Interviewer: The target, a peptidase C-terminal archaeal/bacterial domain-containing protein from unclassified Acidobacteriota, reads: MLMRRSLSILLLLLAGCGGNTTTAPTTSTDTGSTTTVSAPTTSEVWTSVLPVGGFKFYSFAVAVNGTVNITLTQARGQFVPSTVQLAIGVGQPSGTDCTTTQTVTAAASATPQVTTTLGPGTYCARVADIGNLFAPATFVVQIDHP

The starting design, a 75-residue minibinder, reads: QEVRRRPREPGLNAFIDAFRDYLENDLGLDPDDFDSEFRFIVRNNRYYGSAQLGDYYIRAYSDRDLDYYVFRRVQ

In silico complex, binder last:
């Protein structure tokens, strides 16, 4: 069974690292820790349209304590440069928004912009314009979690 | 309506591509519409997908033996 990743616009958008690996080597070697940190076993891909000056968020459930990776893999659109920097964060749902505990400003990449360890529970990923959009942007976010 | 497609290659990206193709070519919908939101899940080596586009809600999944992707409009 051969993997052919180069033939689709979505494959280009979601395929990091060429030959693509599903391995997330975020195993902690923390001395004194007794907590098990699970590698991601679920991948969720979320795509939507970010309004100028707006935000969107997506809720996901973590089943066990483990590594969570959030990757903005694409931001595109008419008059949207591929290098546009957006706010990408993780946090907990708070009604009509996501209250982020970690946020970074970055452009789309095949490498996660947010890596963290989370216990079992409900969380959210958040994408926001920080004043860099002049037109709506289609974005793709991958969320890998246990 | 339900549509089945044979995967040309394995992987979540191929599943997503087939889903977007179904929306554009079978339903005549624009996956990049302002009112669009897509969710894809990989669990236990199976693929699941859903999309909301305006008043349309669409679901997708891989078959149990990965012989087919199945797409259908729920609303």
């Amino acid at each position: 069974m051969l993997m052919r990743r180069s033939l689709s616009i979505l494959l280009l958008l979601l395929a990091g690292c060429g030959g693509n690996t599903t391995t997330a080597p975020t195993t902690s070697t923390d001395t004194g820790s007794t907590t098990t940190v699970s590698a991601p076993t679920t991948s969720e891909v979320w795509t939507s349209v970010l309004p100028v000056g707006g935000f969107k968020f997506y809720s996901f459930a973590v089943a066990v304590n483990g590594t969570v990776n959030i990757t903005l893999t694409q931001a595109r659109g008419q008059f949207v440069p591929s290098t546009v920097q957006l706010a990408i964060g993780v946090g907990q749902p708070s009604g009509t928004d996501c209250t982020t505990t970690q946020t970074v400003t970055a452009a789309a990449s095949a490498t996660p912009q947010v890596t963290t360890t989370l216990g079992p529970g409900t969380y959210c990923a958040r994408v926001a314009d920080i004043g860099n959009l002049f037109a709506p942007a289609t974005f793709v976010v991958q969320i890998d979690h246990p | 309506q339900e549509v089945r497609r044979r995967p040309r290659e394995p992987g979540l990206n191929a599943f997503i591509d087939a889903f977007r193709d179904y929306l554009e070519n079978d339903l005549g919908l624009d996956p990049d519409d302002f009112d669009s939101e897509f969710r894809f899940i990989v669990r236990n080596n199976r693929y699941y997908g859903s999309a909301q586009l305006g008043d349309y809600y669409i679901r997708a999944y891989s078959d149990r033996d990965l012989d087919y992707y199945v797409f259908r409009r729920v609303q």

Where do they meet?

Designer: Along a target strand. The binder's second strand pairs with it, F38, F40 and V42 making backbone hydrogen bonds to target T47, V45 and S43. Nearby, binder D32 forms a salt bridge with target R76. All structures and binding effects here are computed, not measured.

Interviewer: Take R39Y/I41Q, on that binder strand. R39 rests against target Y58, and I41 against target E44. Is it a predicted improvement over the start?

Designer: No, a step backward. The variant has no reliable placement on the target, and either mutation could be responsible.

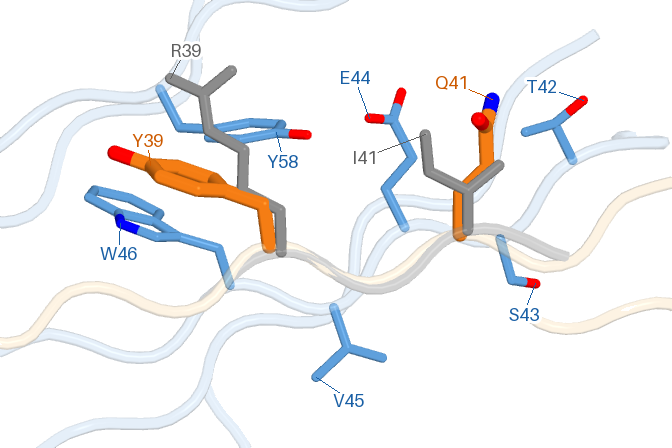
R39Y/I41Q near target E44, W46 and Y58, with old side chains gray, new ones orange and target residues blue. Throughout, dashed lines are the polar contacts of just the one model drawn; the text goes by what most predictions agree on, which may be fewer bonds.

Interviewer: Binder E37 hydrogen-bonds to target W46 and lies against it, while F40 pairs with target V45. Is E37R/F40Y predicted to bind less well?

Designer: Yes, weaker binding is predicted, again with no trustworthy arrangement. Arginine reverses a charge and tyrosine adds a hydroxyl, but their effects can't be separated.

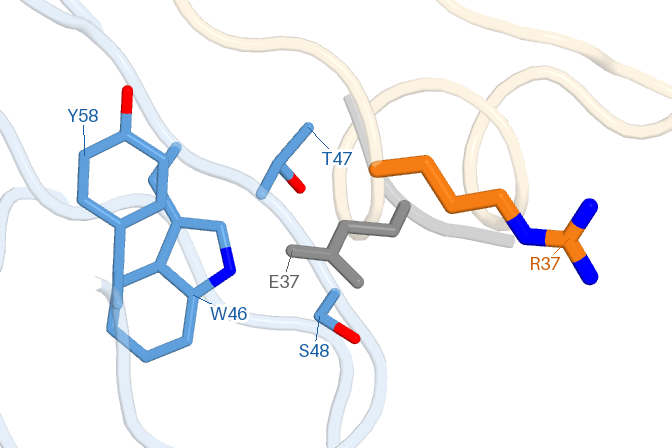
E37R, overlaid on the earlier pose, near target W46, T47 and S48.

Interviewer: L12, in the binder's first helix, grazes target V45; L53, in its third strand, has no steady target contact. Tell me plainly whether L12F/L53V helps or harms.

Designer: It helps, by prediction, and becomes the running best. F12 sits against V45, while V53 has no lasting contact. The binder shifts, losing F34's contact with target V49 and S36's hydrogen bond to target S48. The larger ring may cover V45 better, though neither mutation can take sole credit.

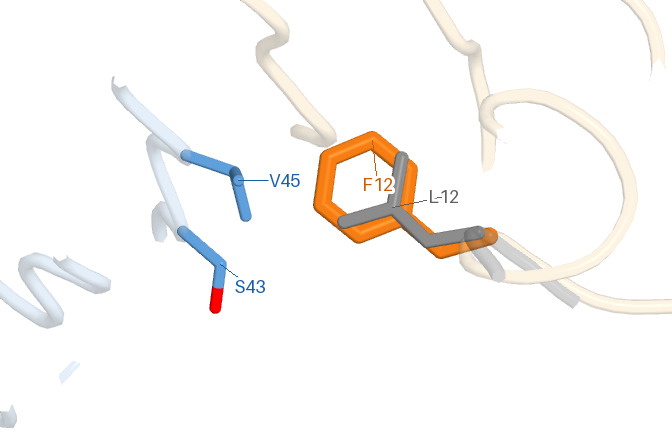
L12F beside target S43 and V45.

Interviewer: Binder V42 pairs with target S43 and leans on it. Pick the word for V42L's predicted binding: stronger or weaker?

Designer: Much weaker than this running best, as modelled. No dependable pose emerges, so the contacts offer no explanation.

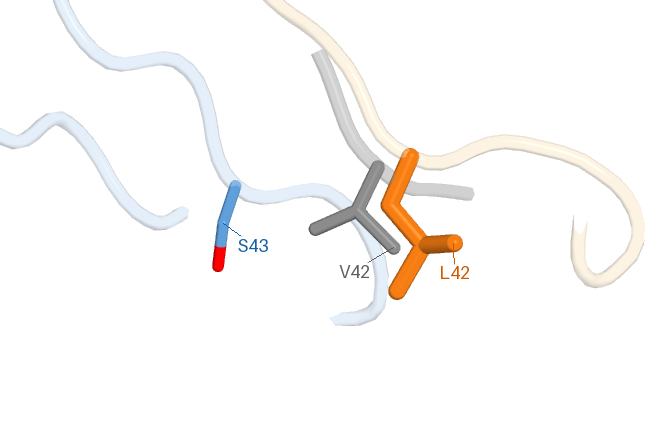
V42L, overlaid on the earlier pose, beside target S43.

Interviewer: F34, in a binder loop, lies against target P136. Should I prioritize F34K?

Designer: Yes, predicted binding rises, and we carry it forward. K34 only brushes target V49, but the binder shifts and S36 regains its hydrogen bond to target S48. Perhaps removing the ring lets that end of the strand settle.

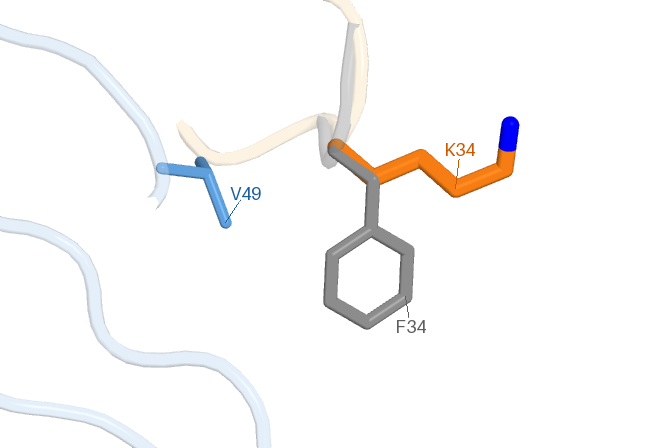
F34K near target V49, with the old binder overlaid on the new pose.

Interviewer: Is I41Q alone, replacing the isoleucine against target E44, an improvement on the running best?

Designer: No, it's a predicted setback. Q41 still meets E44, in a shifted pose. Isoleucine's branched side chain favors strands, so it may support the pairing better.

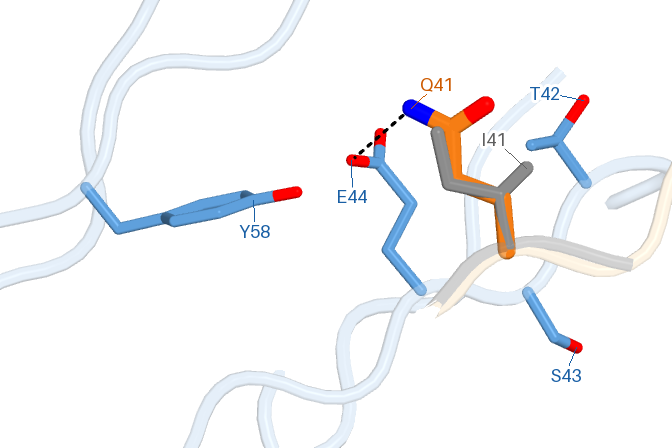
I41Q near target T42, S43, E44 and Y58.

Interviewer: Binder E37 now touches target S48 as well as W46, and I41 still meets target E44. Is E37V/I41R expected to bind less well?

Designer: Yes, far weaker binding is predicted. No convincing complex forms. Arginine opposite glutamate looks attractive, but valine also removes the side chain able to hydrogen-bond to W46, so the blame is unresolved.

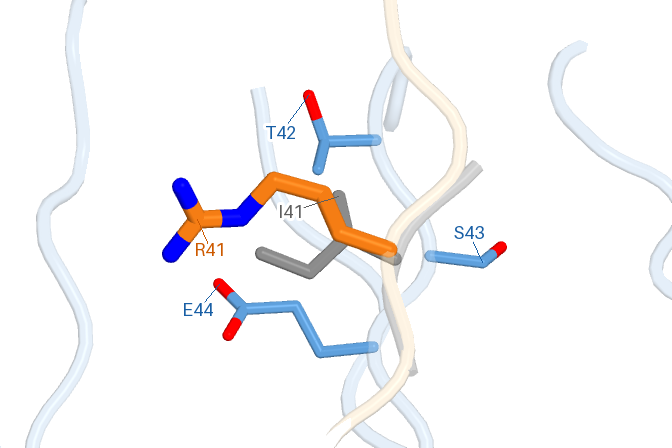
I41R, overlaid on the earlier pose, near target T42, S43 and E44.

Interviewer: Does I41F, at that same contact with target E44, help or harm?

Designer: It harms predicted binding. The binder adopts a different pose, with F41 just skimming target S43. Being hydrophobic seems insufficient here; isoleucine's shape probably matters.

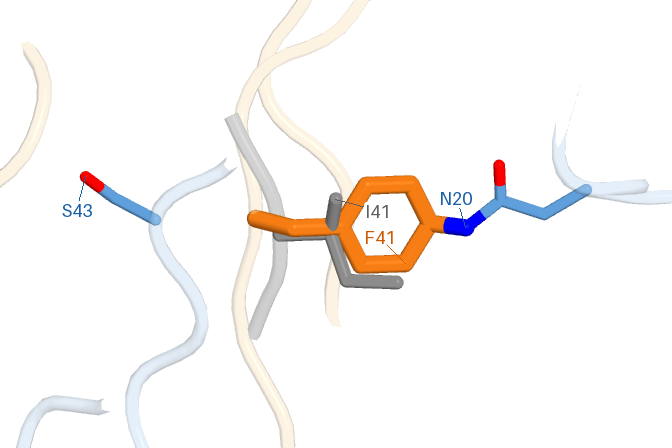
I41F near target N20 and S43, with the old binder overlaid on the new pose.

Interviewer: R39E changes the arginine resting on target Y58. Stronger or weaker?

Designer: Far weaker in the prediction, with no credible placement. Arginine's flat, positive tip suits an aromatic ring, and a shorter, negative glutamate is probably a poor substitute.

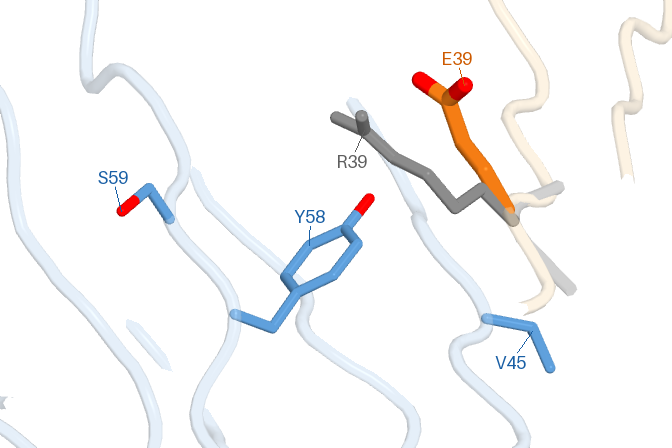
R39E, overlaid on the earlier pose, near target V45, Y58 and S59.

Interviewer: Should I prioritize E37F, replacing the glutamate that hydrogen-bonds to target W46?

Designer: No, computed binding falls steeply and the pose becomes uncertain. A ring could in principle stack on tryptophan, but it cannot supply glutamate's hydrogen bond, which may be the more valuable contact.

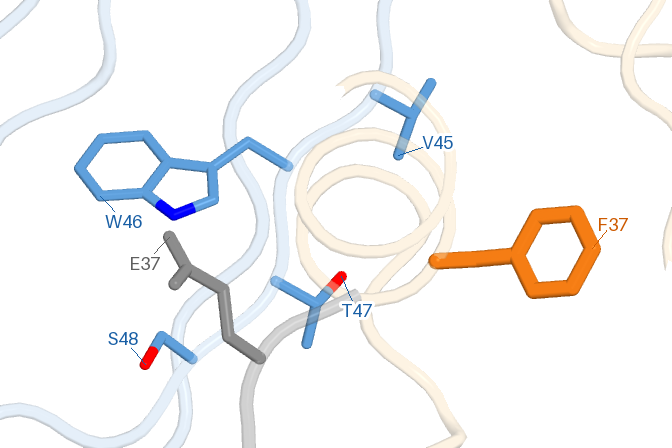
E37F, overlaid on the earlier pose, near target W46, T47 and S48.

Interviewer: Return to V42L, opposite target S43, now with F34K in place. Is it an improvement?

Designer: Yes, a large predicted improvement, and the new running best. The binder shifts, with L42 keeping valine's backbone hydrogen bond and contact with S43, so those don't explain the gain. Only F34K distinguishes this from the earlier attempt. Leucine's benefit may depend on how the strand's other end sits.

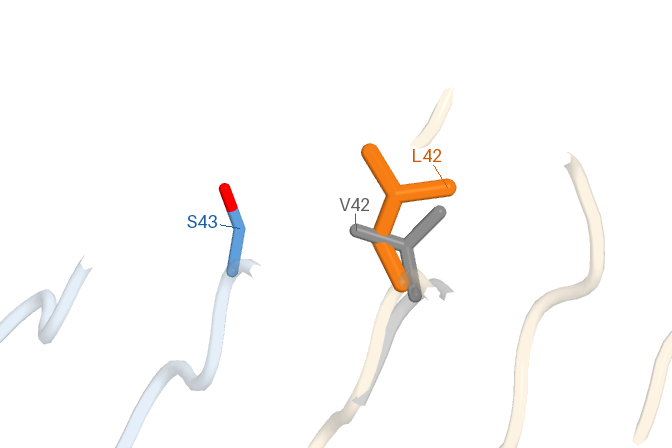
V42L beside target S43, with the old binder overlaid on the new pose.

Interviewer: R39M changes the contact with target Y58. Is it predicted to bind less well than the running best?

Designer: Yes, much weaker binding is expected. M39 still lies against Y58, in a shifted pose. Methionine offers length without charge, which suggests that arginine's tip matters beyond simple contact.

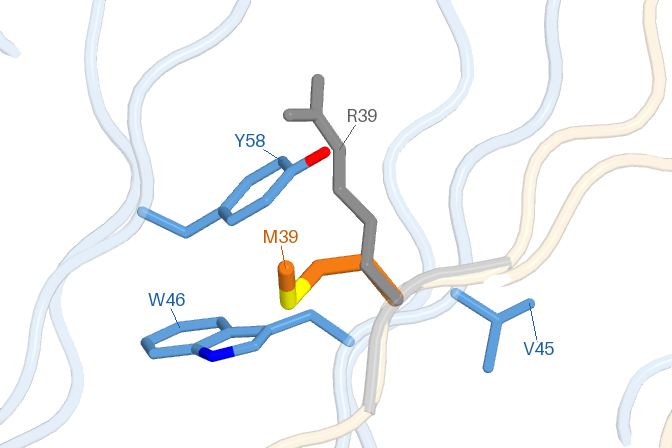
R39M near target V45, W46 and Y58, with the old binder overlaid on the new pose.

Interviewer: Neither N13, in the binder's first helix, nor Y61, in its fourth strand, steadily touches the target. Does N13Q/Y61R help or harm?

Designer: It's predicted to help, and both mutations stay. Neither new residue holds a target contact, so the interface gives no explanation. Glutamine suits helices better than asparagine, but that is only a possible reason.

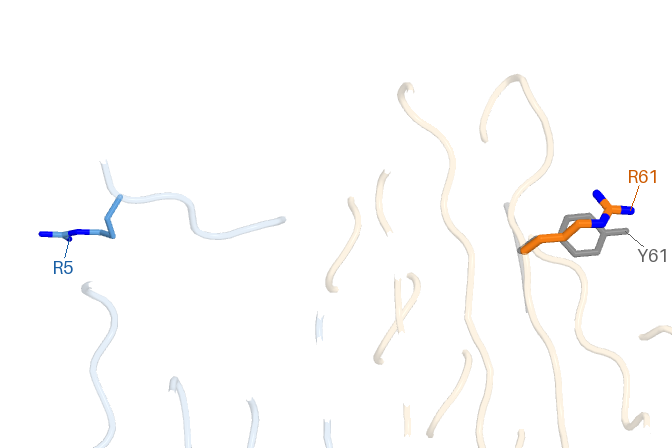
Y61R with target R5.

Interviewer: Now E37R alone, where glutamate meets target W46 and S48. Stronger or weaker?

Designer: Far weaker, as modelled. R37 merely grazes target T47. The hydrogen bond to W46 disappears, as does binder S36's bond to S48, suggesting that glutamate helps secure its neighbor too.

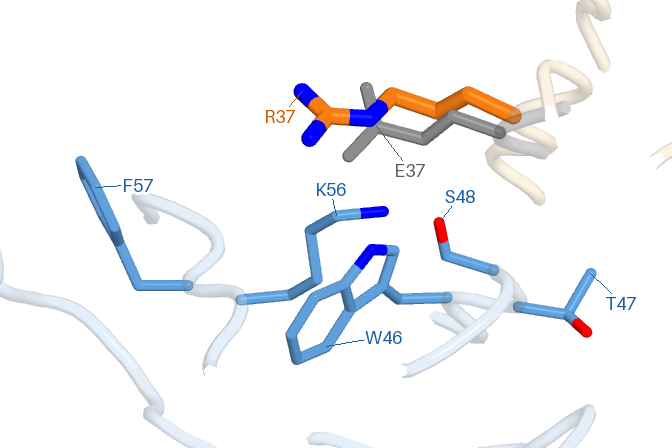
E37R near target W46, T47, S48 and K56.

Interviewer: Binder L42 pairs with target S43 through its backbone. Should I prioritize L42I?

Designer: No, expected binding drops sharply, although that hydrogen bond survives. Isoleucine branches next to the backbone, like valine, which may fit this particular pose poorly. The contacts don't settle it.

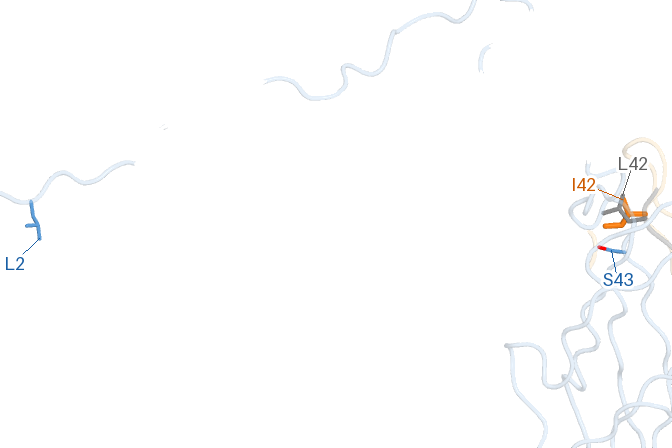
L42I near target L2 and S43.

Interviewer: Binder F12 sits against target V45, and K34 brushes target V49 and K56. Does F12I/K34H improve on the running best?

Designer: No, it's a big predicted step backward. I12 hardly reaches V45, and H34 keeps only a light touch on V49. Thinner coverage of V45 is a plausible cause, but the histidine may contribute.

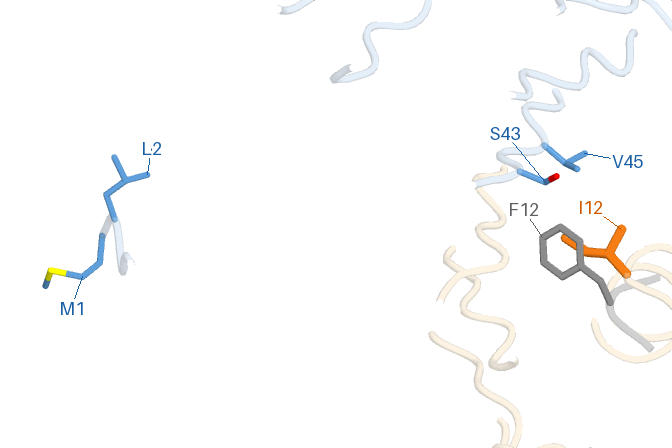
F12I near target M1, L2, S43 and V45.

Interviewer: F12L/Q13N restores two original binder residues, replacing the ring on target V45 and a glutamine with no steady contact. Is this variant expected to bind less well?

Designer: Yes, much weaker binding is predicted, even though L12 still rests on V45 and N13 stays out of steady contact. A smaller side chain, a less stable helix, or both could account for it.

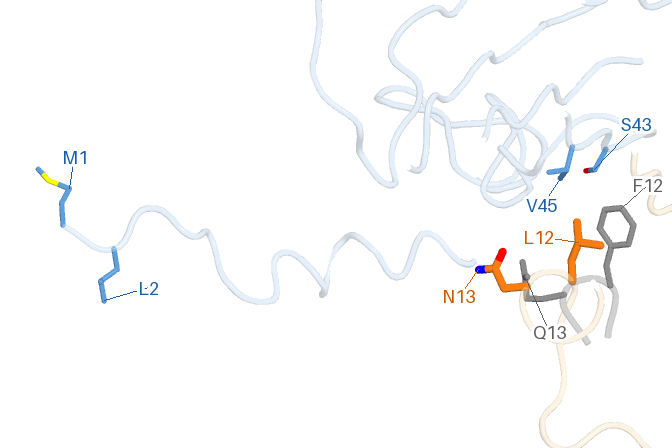
F12L/Q13N near target M1, L2, S43 and V45.

Interviewer: D32, in the binder's loop, makes the salt bridge with target R76. Does D32Y help or harm?

Designer: It harms, according to the prediction. The binder shifts, and Y32 makes only glancing contacts with target V49, R76 and T138. Binder R20 no longer sits near the like-charged R76, but that relief apparently doesn't repay the lost salt bridge.

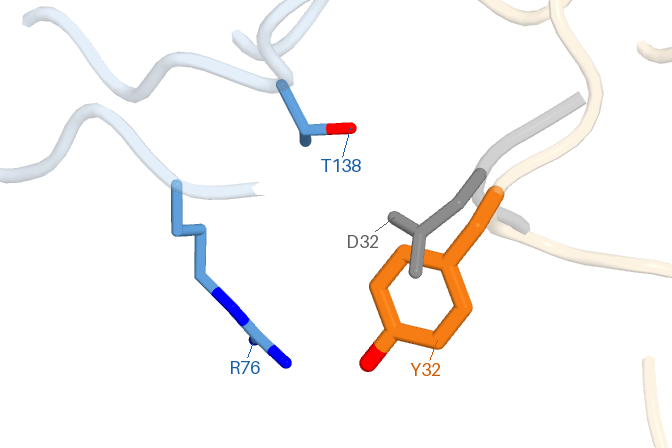
D32Y near target R76 and T138.

Interviewer: Which design comes out best overall?

Designer: The one carrying L12F/N13Q/F34K/V42L/L53V/Y61R. It has a confidently modelled interface and is predicted to bind far better than the start.

Its sequence is: QEVRRRPREPGFQAFIDAFRDYLENDLGLDPDDKDSEFRFILRNNRYYGSAQVGDYYIRARSDRDLDYYVFRRVQ

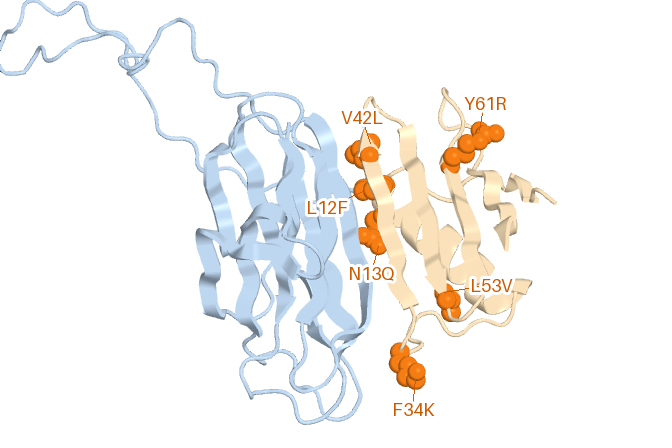
The final complex, with the target pale blue, the binder pale orange and side chains that differ from the start as orange spheres.

Interviewer: So what does this target want from a binder?

Designer: The predictions favor a strand whose backbone pairs with target S43, V45 and T47, here through binder L42, F40 and F38, with S36 bonding to target S48. Along it, they favor glutamate at 37 for target W46, arginine at 39 for target Y58 and isoleucine at 41 against target E44. Leucine is preferred at 42, but only once K34 is present.

Beside the strand, they favor hydrophobic cover for target V45, from binder F12 and I16, and an acidic residue at 32 facing target R76. Q13, V53 and R61 come along without steady contacts or individual proof of value.

They argue against reversing the charge at 37 or 39, swapping those residues for hydrophobic ones, putting a ring at 32 or 41, and treating isoleucine as interchangeable with leucine at 42.